# Fitting a nanobody to ribonuclease Sa

The surface this nanobody covers on ribonuclease Sa, a bacterial guanyl-specific ribonuclease, is made mostly of loops, with a small contribution from strands. Acidic and basic side chains lie there among aromatic rings and small residues.

Target sequence: MLAAGALAVTPGWARGPAIQDVGSVALAELPSEAQTTDRLIRAGGPFPYPKDGTVFGNRERLLPIKPRGHYREYTVKTPGARDRGARRIVCGGRPPTRPETCFYTGDHYASFRRIVY

Starting nanobody sequence: QVQLVESGGGLVQPGGSLRLSCVASGFTDDDDDYYTMGWFRQAPGKEREGLSRILVDGSTRTSYSDSVKGRFTISRDNAKNTVYLQMNSLKPEDTAVYYCARGYSSSLRVESVDYWGQGTQVTVSS

Co-folded model of the target and the binder:
């Protein structure tokens, strides 16, 4: 009964947007392909995939909250795959070649760990 | 004109099985082939929760929530643009409206979803 009568969604959430802590990982502990992508980011490319260097919206707020345009995403190649795979690096800060922070995901944006250099 | 259409819901006894289907149509010219499909559900009085995702990049990478892992299996038939949820060992607490979803990430958070289906009711009761 309550579910049937409660079609009116309460405006705003019961609490504000969730901010999640991310773990960390040393760059040297990541796959060599992630280290290659890090070097390309610092060199400004050229990048192998058209989506590399495009804005990452952080819509799920898994990363620290920053203004739109702060984060850019880059593909980390998966060995043997003919597609982009699930591995990404997301970096924030300006200029893009000297980012303030970078994060790694191996599970297609479902979780991130901050990269420590 | 994008659409996600679920089918296969219904009434089932505890311990039974159901197979849900989701046919996707109208998704053309999406050069980002690294999207996900998934299944979510919403029980009366509860928030919508993610159950499973499947990455459609030519691999069968899947994820599951702890509440359904081992009982539910997500799969995809690329030729039919269809995603399935095989639900086994159903319990009364699995009673909910089940939604097909498409989004950009493999997370189980609703914020990752770009498109929802209309939902199909699953009722598990004696």
């Amino acid at each position: 009964m309550l579910a049937a009568g409660a079609l009116a969604v309460t405006p705003g959430w019961a609490r504000g947007p969730a901010i999640q802590d991310v773990g960390s990982v040393a760059l040297a502990e990541l796959p060599s392909e992630a280290q290659t992508t890090d070097r390309l980011i610092r060199a400004g490319g050229p990048f192998p995939y058209p989506k590399d260097g495009t804005v990452f919206g952080n819509r799920e707020r898994l990363l620290p909250i920053k203004p739109r345009g702060h984060y850019r995403e880059y593909t980390v190649k998966t060995p043997g795959a003919r597609d982009r795979g699930a591995r990404r690096i997301v970096c924030g800060g300006r200029p893009p070649t000297r980012p303030e922070t970078c994060f790694y995901t191996g599970d297609h944006y479902a979780s991130f760990r901050r990269i420590v250099y | 004109q994008v659409q996600l259409v679920e089918s296969g819901g219904g009434l089932v006894q505890p311990g039974g099985s159901l197979r849900l289907s989701c046919v996707a149509s109208g998704f053309t010219d999406d050069d980002d082939d690294y999207y996900t499909m998934g299944w979510f559900r919403q029980a009366p009085g509860k928030e919508r929760e993610g159950l499973s995702r499947i990455l459609v990049d030519g691999s069968t990478r899947t994820s599951y929530s702890d509440s359904v892992k081992g009982r539910f299996t997500i799969s995809r038939d690329n030729a039919k643009n269809t995603v399935y949820l095989q639900m086994n060992s159903l319990k009364p607490e699995d009673t909910a409206v089940y939604y097909c979803a498409r989004g950009y990430s493999s997370s189980l958070r609703v914020e990752s979803v770009d498109y929802w289906g209309q939902g199909t009711q699953v009722t598990v009761s004696s």

All structures and outcomes here are computed predictions, not laboratory measurements. Residues are numbered sequentially along each chain, without an antibody numbering scheme. Every substitution is in the binder, and each mutant is compared with the baseline, the best design so far.

## 1. Y34F

Problem: Binder Tyr34, in CDR1, rests against target Arg84 and hydrogen-bonds through its backbone to target His108. What happens when Y34F removes its hydroxyl?

Solution: The mutant scores about level with the baseline, which stays. Phe34 contacts target Arg84, Gly85 and His108, suggesting that the ring is enough in this pose.

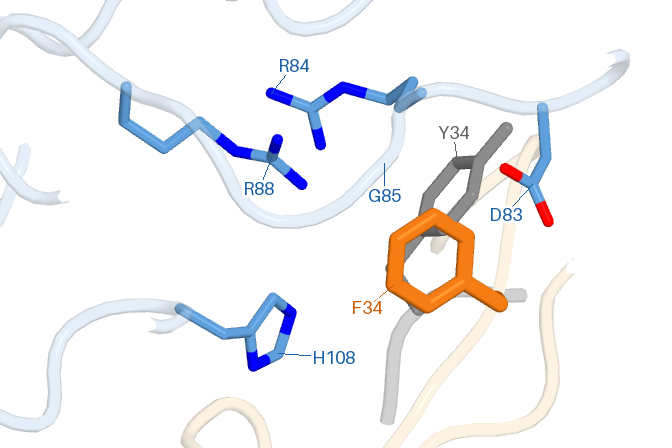
Y34F, with the old side chain in gray, the new one in orange, and target residues including Arg84, Gly85 and His108 in blue. Here and below, any dashes link polar atoms that lie close in one sampled model; the text follows the consensus of the predictions, so the two can differ.

## 2. Y104Q

Problem: In CDR3, binder Tyr104 lies against target Arg59, Glu60 and Tyr109 and hydrogen-bonds to that glutamate. How does Y104Q, polar but ringless, compare?

Solution: It scores far below the baseline and is dropped. No reliable pose emerges, but the loss of the ring's broad packing surface is a plausible cause.

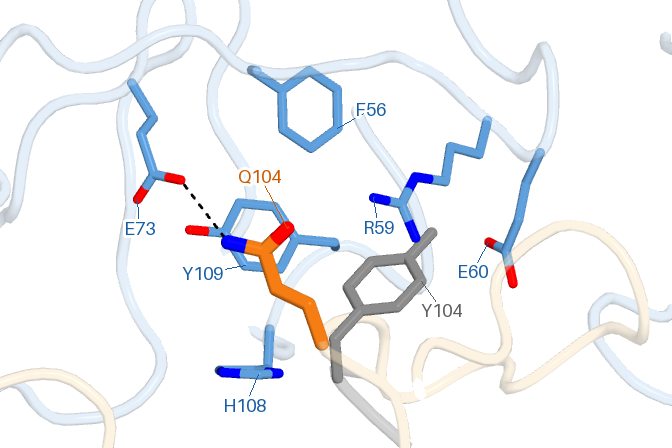
Y104Q beside target Arg59, Glu60 and Tyr109.

## 3. V56D/S112G

Problem: Binder Val56, in CDR2, has no consistent target contact, while Ser112, in CDR3, leans on target Glu60. What does V56D/S112G do by adding a charge and removing a side chain?

Solution: The pair scores above the baseline, and both substitutions carry forward. Asp56 only grazes target Asp83, as Gly112 does target Arg59 and Glu60. Binder Tyr34 moves from target Arg84 toward Gly85 and His108, and binder Arg61 gains a hydrogen bond to the backbone of target Gly106. Binder Asp57 leaves target Asp83, which may ease repulsion. Neither substitution can take the credit alone.

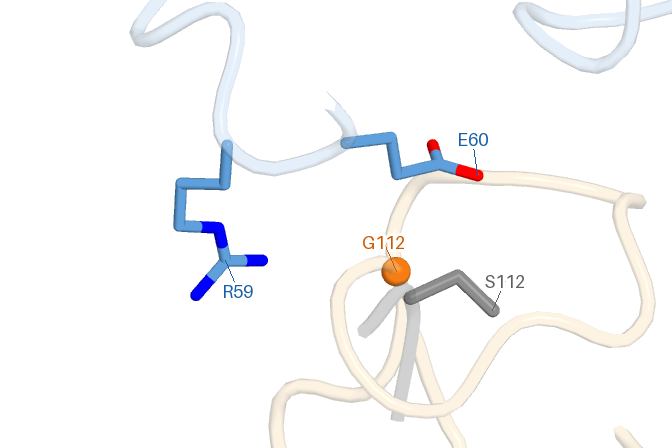
S112G beside target Arg59 and Glu60.

## 4. S105Y

Problem: Binder Ser105, in CDR3, hydrogen-bonds to target Glu60. What follows when S105Y puts the hydroxyl at the end of an aromatic ring?

Solution: The baseline stays, as this mutant scores far below it. The binder cannot be placed with confidence. Perhaps tyrosine is too long for the space beside target Glu60.

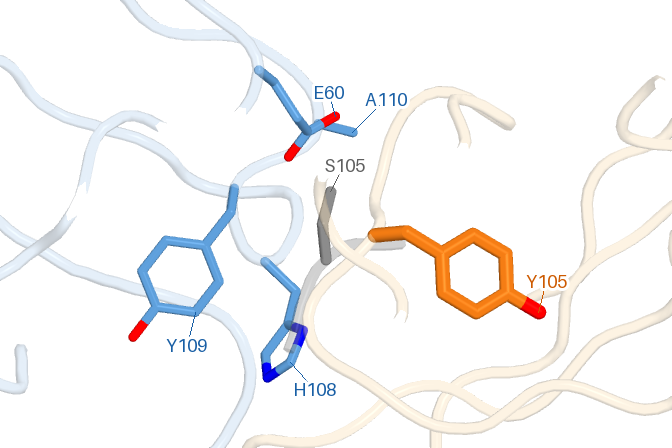
S105Y laid onto the earlier design's pose, near target Glu60, His108, Tyr109 and Ala110.

## 5. D33R

Problem: Binder Asp33, in CDR1, makes no lasting contact with the target. Does reversing its charge with D33R matter?

Solution: The mutant scores neither clearly above nor below the baseline and is not kept. Arg33 just brushes target Arg84. Binder Ser106 gains a hydrogen bond to target His108, while binder Tyr104 loses its packing against target Glu60. In this pose, position 33 seems too peripheral for its charge to count.

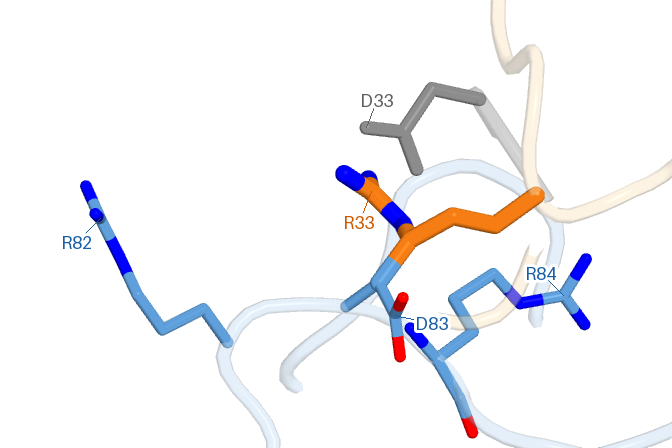
D33R near target Arg82, Asp83 and Arg84.

## 6. Y104W/G112N

Problem: Binder Tyr104 covers target Arg59, Glu60 and Tyr109, hydrogen-bonding to Glu60 and, through its backbone, to target His108. Binder Gly112 scarcely reaches target Arg59 and Glu60. How does enlarging both with Y104W/G112N turn out?

Solution: This mutant scores far below the baseline, has no dependable pose and is set aside. Together with Y104Q, it hints that the site suits tyrosine's particular shape, although Asn112 could also be responsible.

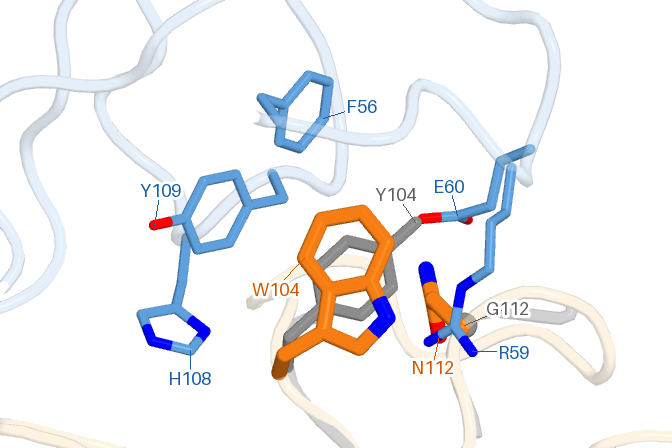
Y104W/G112N laid onto the earlier design's pose, near target Arg59, Glu60 and Tyr109.

## 7. R61Y/R109W

Problem: Binder Arg61, in CDR2, hydrogen-bonds to the backbone of target Gly106. Binder Arg109, in CDR3, touches target Leu62 and forms a salt bridge with target Glu60. What if R61Y/R109W makes both aromatic?

Solution: The result scores far below the baseline, so the pair is dropped. With no trustworthy pose, the cause is uncertain. Losing the salt bridge could be costly, but this mutant cannot separate the substitutions.

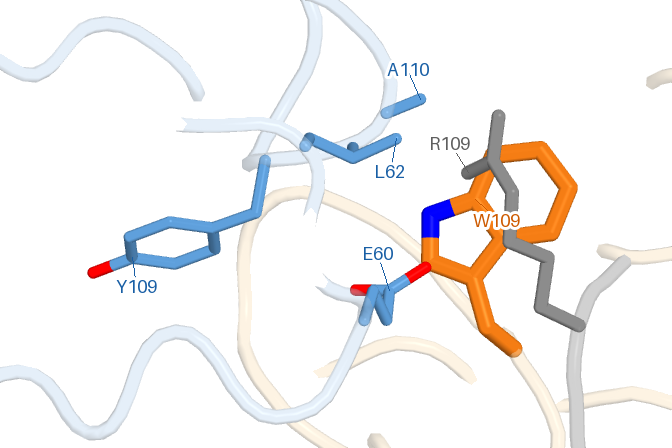
R109W laid onto the earlier design's pose, near target Glu60, Leu62, Tyr109 and Ala110.

## 8. D114S

Problem: Binder Asp114, in CDR3, forms a salt bridge with target Arg59. How does the neutral hydroxyl of D114S fare there?

Solution: It scores far below the baseline, and aspartate stays. Ser114 hydrogen-bonds to target Arg59, but the pose shifts. Binder Glu111 loses its backbone hydrogen bond to that arginine, and binder Asp57 again approaches the like-charged target Asp83. The charge pair probably anchors CDR3 in a way that a neutral hydrogen bond cannot.

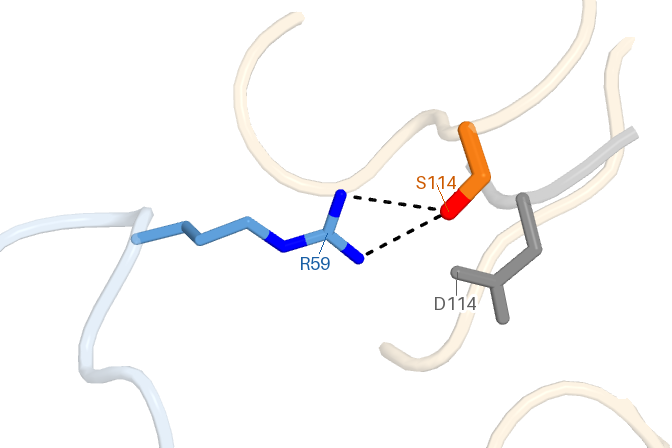
D114S beside target Arg59.

## 9. R61Y

Problem: Binder Arg61 still hydrogen-bonds to the backbone of target Gly106. What does R61Y do by itself?

Solution: The mutant scores above the baseline and replaces it. Tyr61 settles against target Asp107, binder Ser106 adds packing and a hydrogen bond with target His108, and binder Tyr34 returns to target Arg84. A ring may fit this target loop better than a flexible, charged chain. The result also points to R109W as the damaging part of mutant 7.

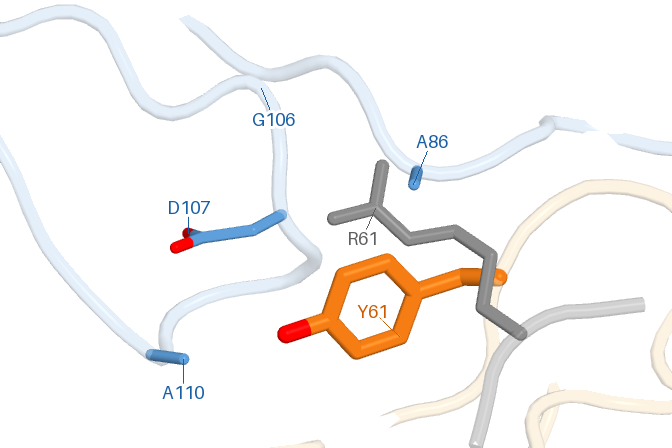
R61Y near target Ala86, Gly106, Asp107 and Ala110.

## 10. Y34H

Problem: Binder Tyr34 now sits against target Asp83 and Arg84. What comes of the smaller, more polar ring in Y34H?

Solution: Scoring far below the baseline, the mutant is discarded. In a shifted pose, His34 contacts target Phe56 and Tyr109 and hydrogen-bonds to target Glu73 and Tyr109. Meanwhile, binder Tyr104 loses its hydrogen bond to target Glu60 and its packing with target Tyr109, and binder Ser106 loses its backbone pairing with target His108. The new contacts apparently fail to repay the disturbance to CDR3.

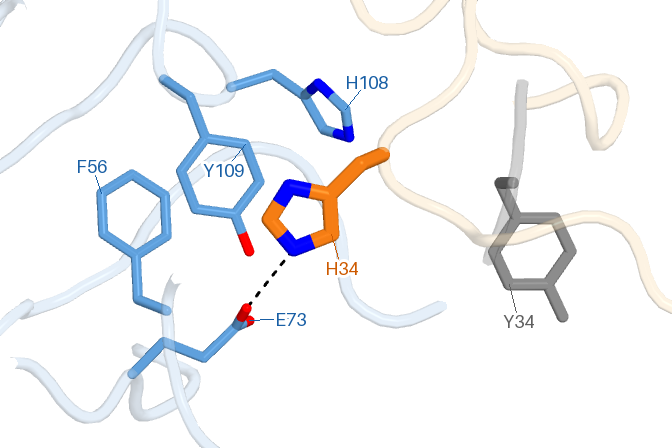
Y34H, with the old binder laid onto the new pose, near target Phe56, Glu73, His108 and Tyr109.

## 11. S105I

Problem: Binder Ser105 offers a hydrogen bond to target Glu60. What happens when S105I puts a branched hydrocarbon in its place?

Solution: It scores above the baseline and carries forward. Ile105 itself hardly meets target Glu60, but the pose changes. Binder Asp33 gains a salt bridge with target Arg88 and a backbone hydrogen bond to target His108, while binder Tyr34 leaves target Arg84 for Phe56. Binder Tyr61 leaves target Asp107, and binder Tyr104 gives up its hydrogen bond to target Glu60.

The benefit looks indirect. Isoleucine, more compact than the tyrosine tried here, may favor a loop shape that seats CDR1 more fully.

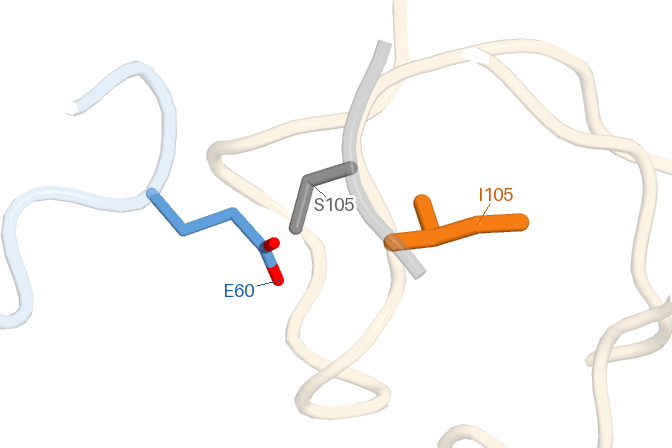
S105I, with the old binder laid onto the new pose, beside target Glu60.

## 12. Y34P

Problem: Binder Tyr34 now nestles among target Phe56, Arg59, Glu60 and Tyr109, hydrogen-bonding to the backbone of Arg59 and to both backbone and side chain of Glu60. How does Y34P, which constrains the binder's backbone, compare?

Solution: Proline scores far below the baseline, so tyrosine remains. Pro34 has no stable target contact, the pose moves, and binder Asp33 loses its salt bridges with target Arg84 and Arg88. Both the missing aromatic ring and the stiffer backbone may help to unseat CDR1.

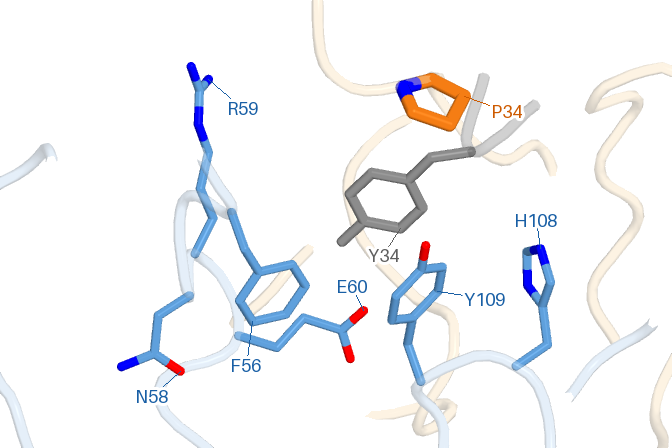
Y34P near target Phe56, Arg59, Glu60 and Tyr109.

## 13. L55H

Problem: Binder Leu55, in CDR2, presses against target His108. What does L55H change by offering a polar ring?

Solution: This mutant scores far below the baseline and is not adopted. His55 keeps the contact and adds a hydrogen bond to target His108, while binder Tyr61 trades target Gly85 for Asp107. These contacts do not explain so large a drop.

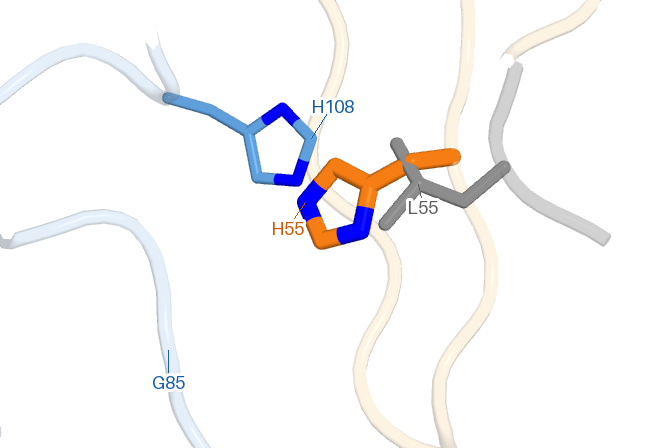
L55H near target Gly85 and His108.

## 14. S106A

Problem: Binder Ser106, in CDR3, touches target Tyr109. Its backbone hydrogen-bonds to target Glu60, and its hydroxyl to the backbone of target His108. What is the effect of removing that hydroxyl with S106A?

Solution: The two designs score about the same, and the baseline keeps serine. Ala106 preserves the backbone bond to target Glu60 and the packing with target Tyr109, so the hydroxyl appears dispensable.

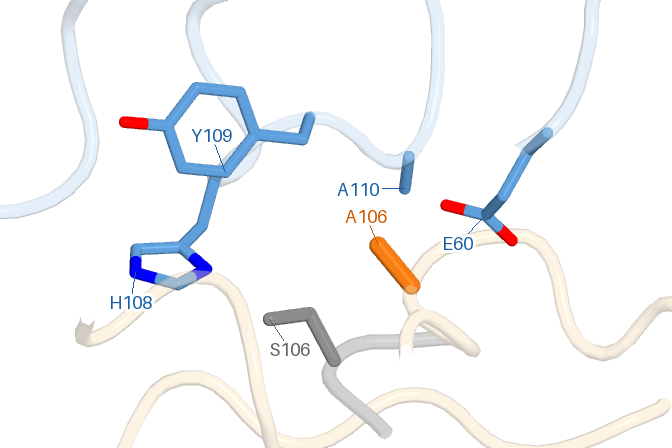
S106A near target Glu60, His108, Tyr109 and Ala110.

## 15. Y61S

Problem: Binder Tyr61 now lies across target Gly85, Ala86 and His108. How does Y61S fare, keeping a hydroxyl without the ring?

Solution: It scores far below the baseline, which stands. Ser61 makes only glancing contact with target Ala86 and His108. As with R61Y, the likely lesson is that this position benefits from a broad ring against the target's loops.

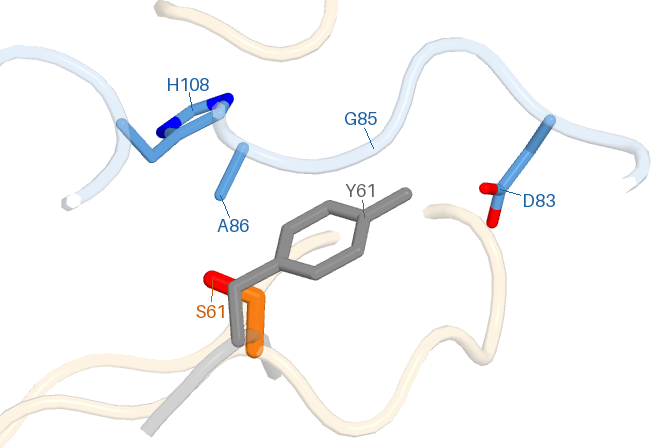
Y61S near target Gly85, Ala86 and His108.

## What this target wants from a binder

The best design overall is mutant 11, which carries V56D/R61Y/S105I/S112G. It scores far above the start, and its interface is predicted with confidence.

Final nanobody sequence: QVQLVESGGGLVQPGGSLRLSCVASGFTDDDDDYYTMGWFRQAPGKEREGLSRILDDGSTYTSYSDSVKGRFTISRDNAKNTVYLQMNSLKPEDTAVYYCARGYISSLRVEGVDYWGQGTQVTVSS

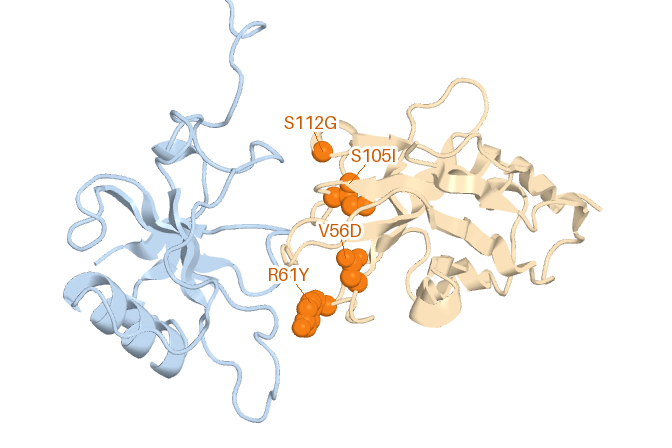
The whole final complex, with the target in pale blue, the binder in pale orange and the side chains that differ from the start as orange spheres.

Around target Arg59 and Glu60, the predictions favor aromatic packing backed by a charge pair. Binder Tyr34 and Tyr104 lie against both residues, with Tyr34 also reaching target Phe56 and Tyr109, and binder Asp114 supplies a negative charge for target Arg59. Binder positions 106 and 107 hold target Glu60 through their backbones, and either serine or alanine serves at 106. Binder Arg109 rests against target Leu62.

Around target His108, the predictions favor nonpolar Leu55 and aromatic Tyr61 in the binder, whose Arg53 adds hydrogen bonds. Binder Asp33 pairs with target Arg84 and Arg88, although no substitution tests its charge in the final pose. Isoleucine is favored at binder position 105, apparently for the pose it encourages, while Asp56 and Gly112 are supported only as a pair.

The binder changes to avoid, by these predictions, are removing the ring at 61 or 104, neutralizing 114, placing histidine or proline at 34, placing histidine at 55, and putting a large aromatic at 105 or, probably, 109. A new hydrogen bond is a poor guide by itself, so judge each substitution by what happens across the whole modelled interface.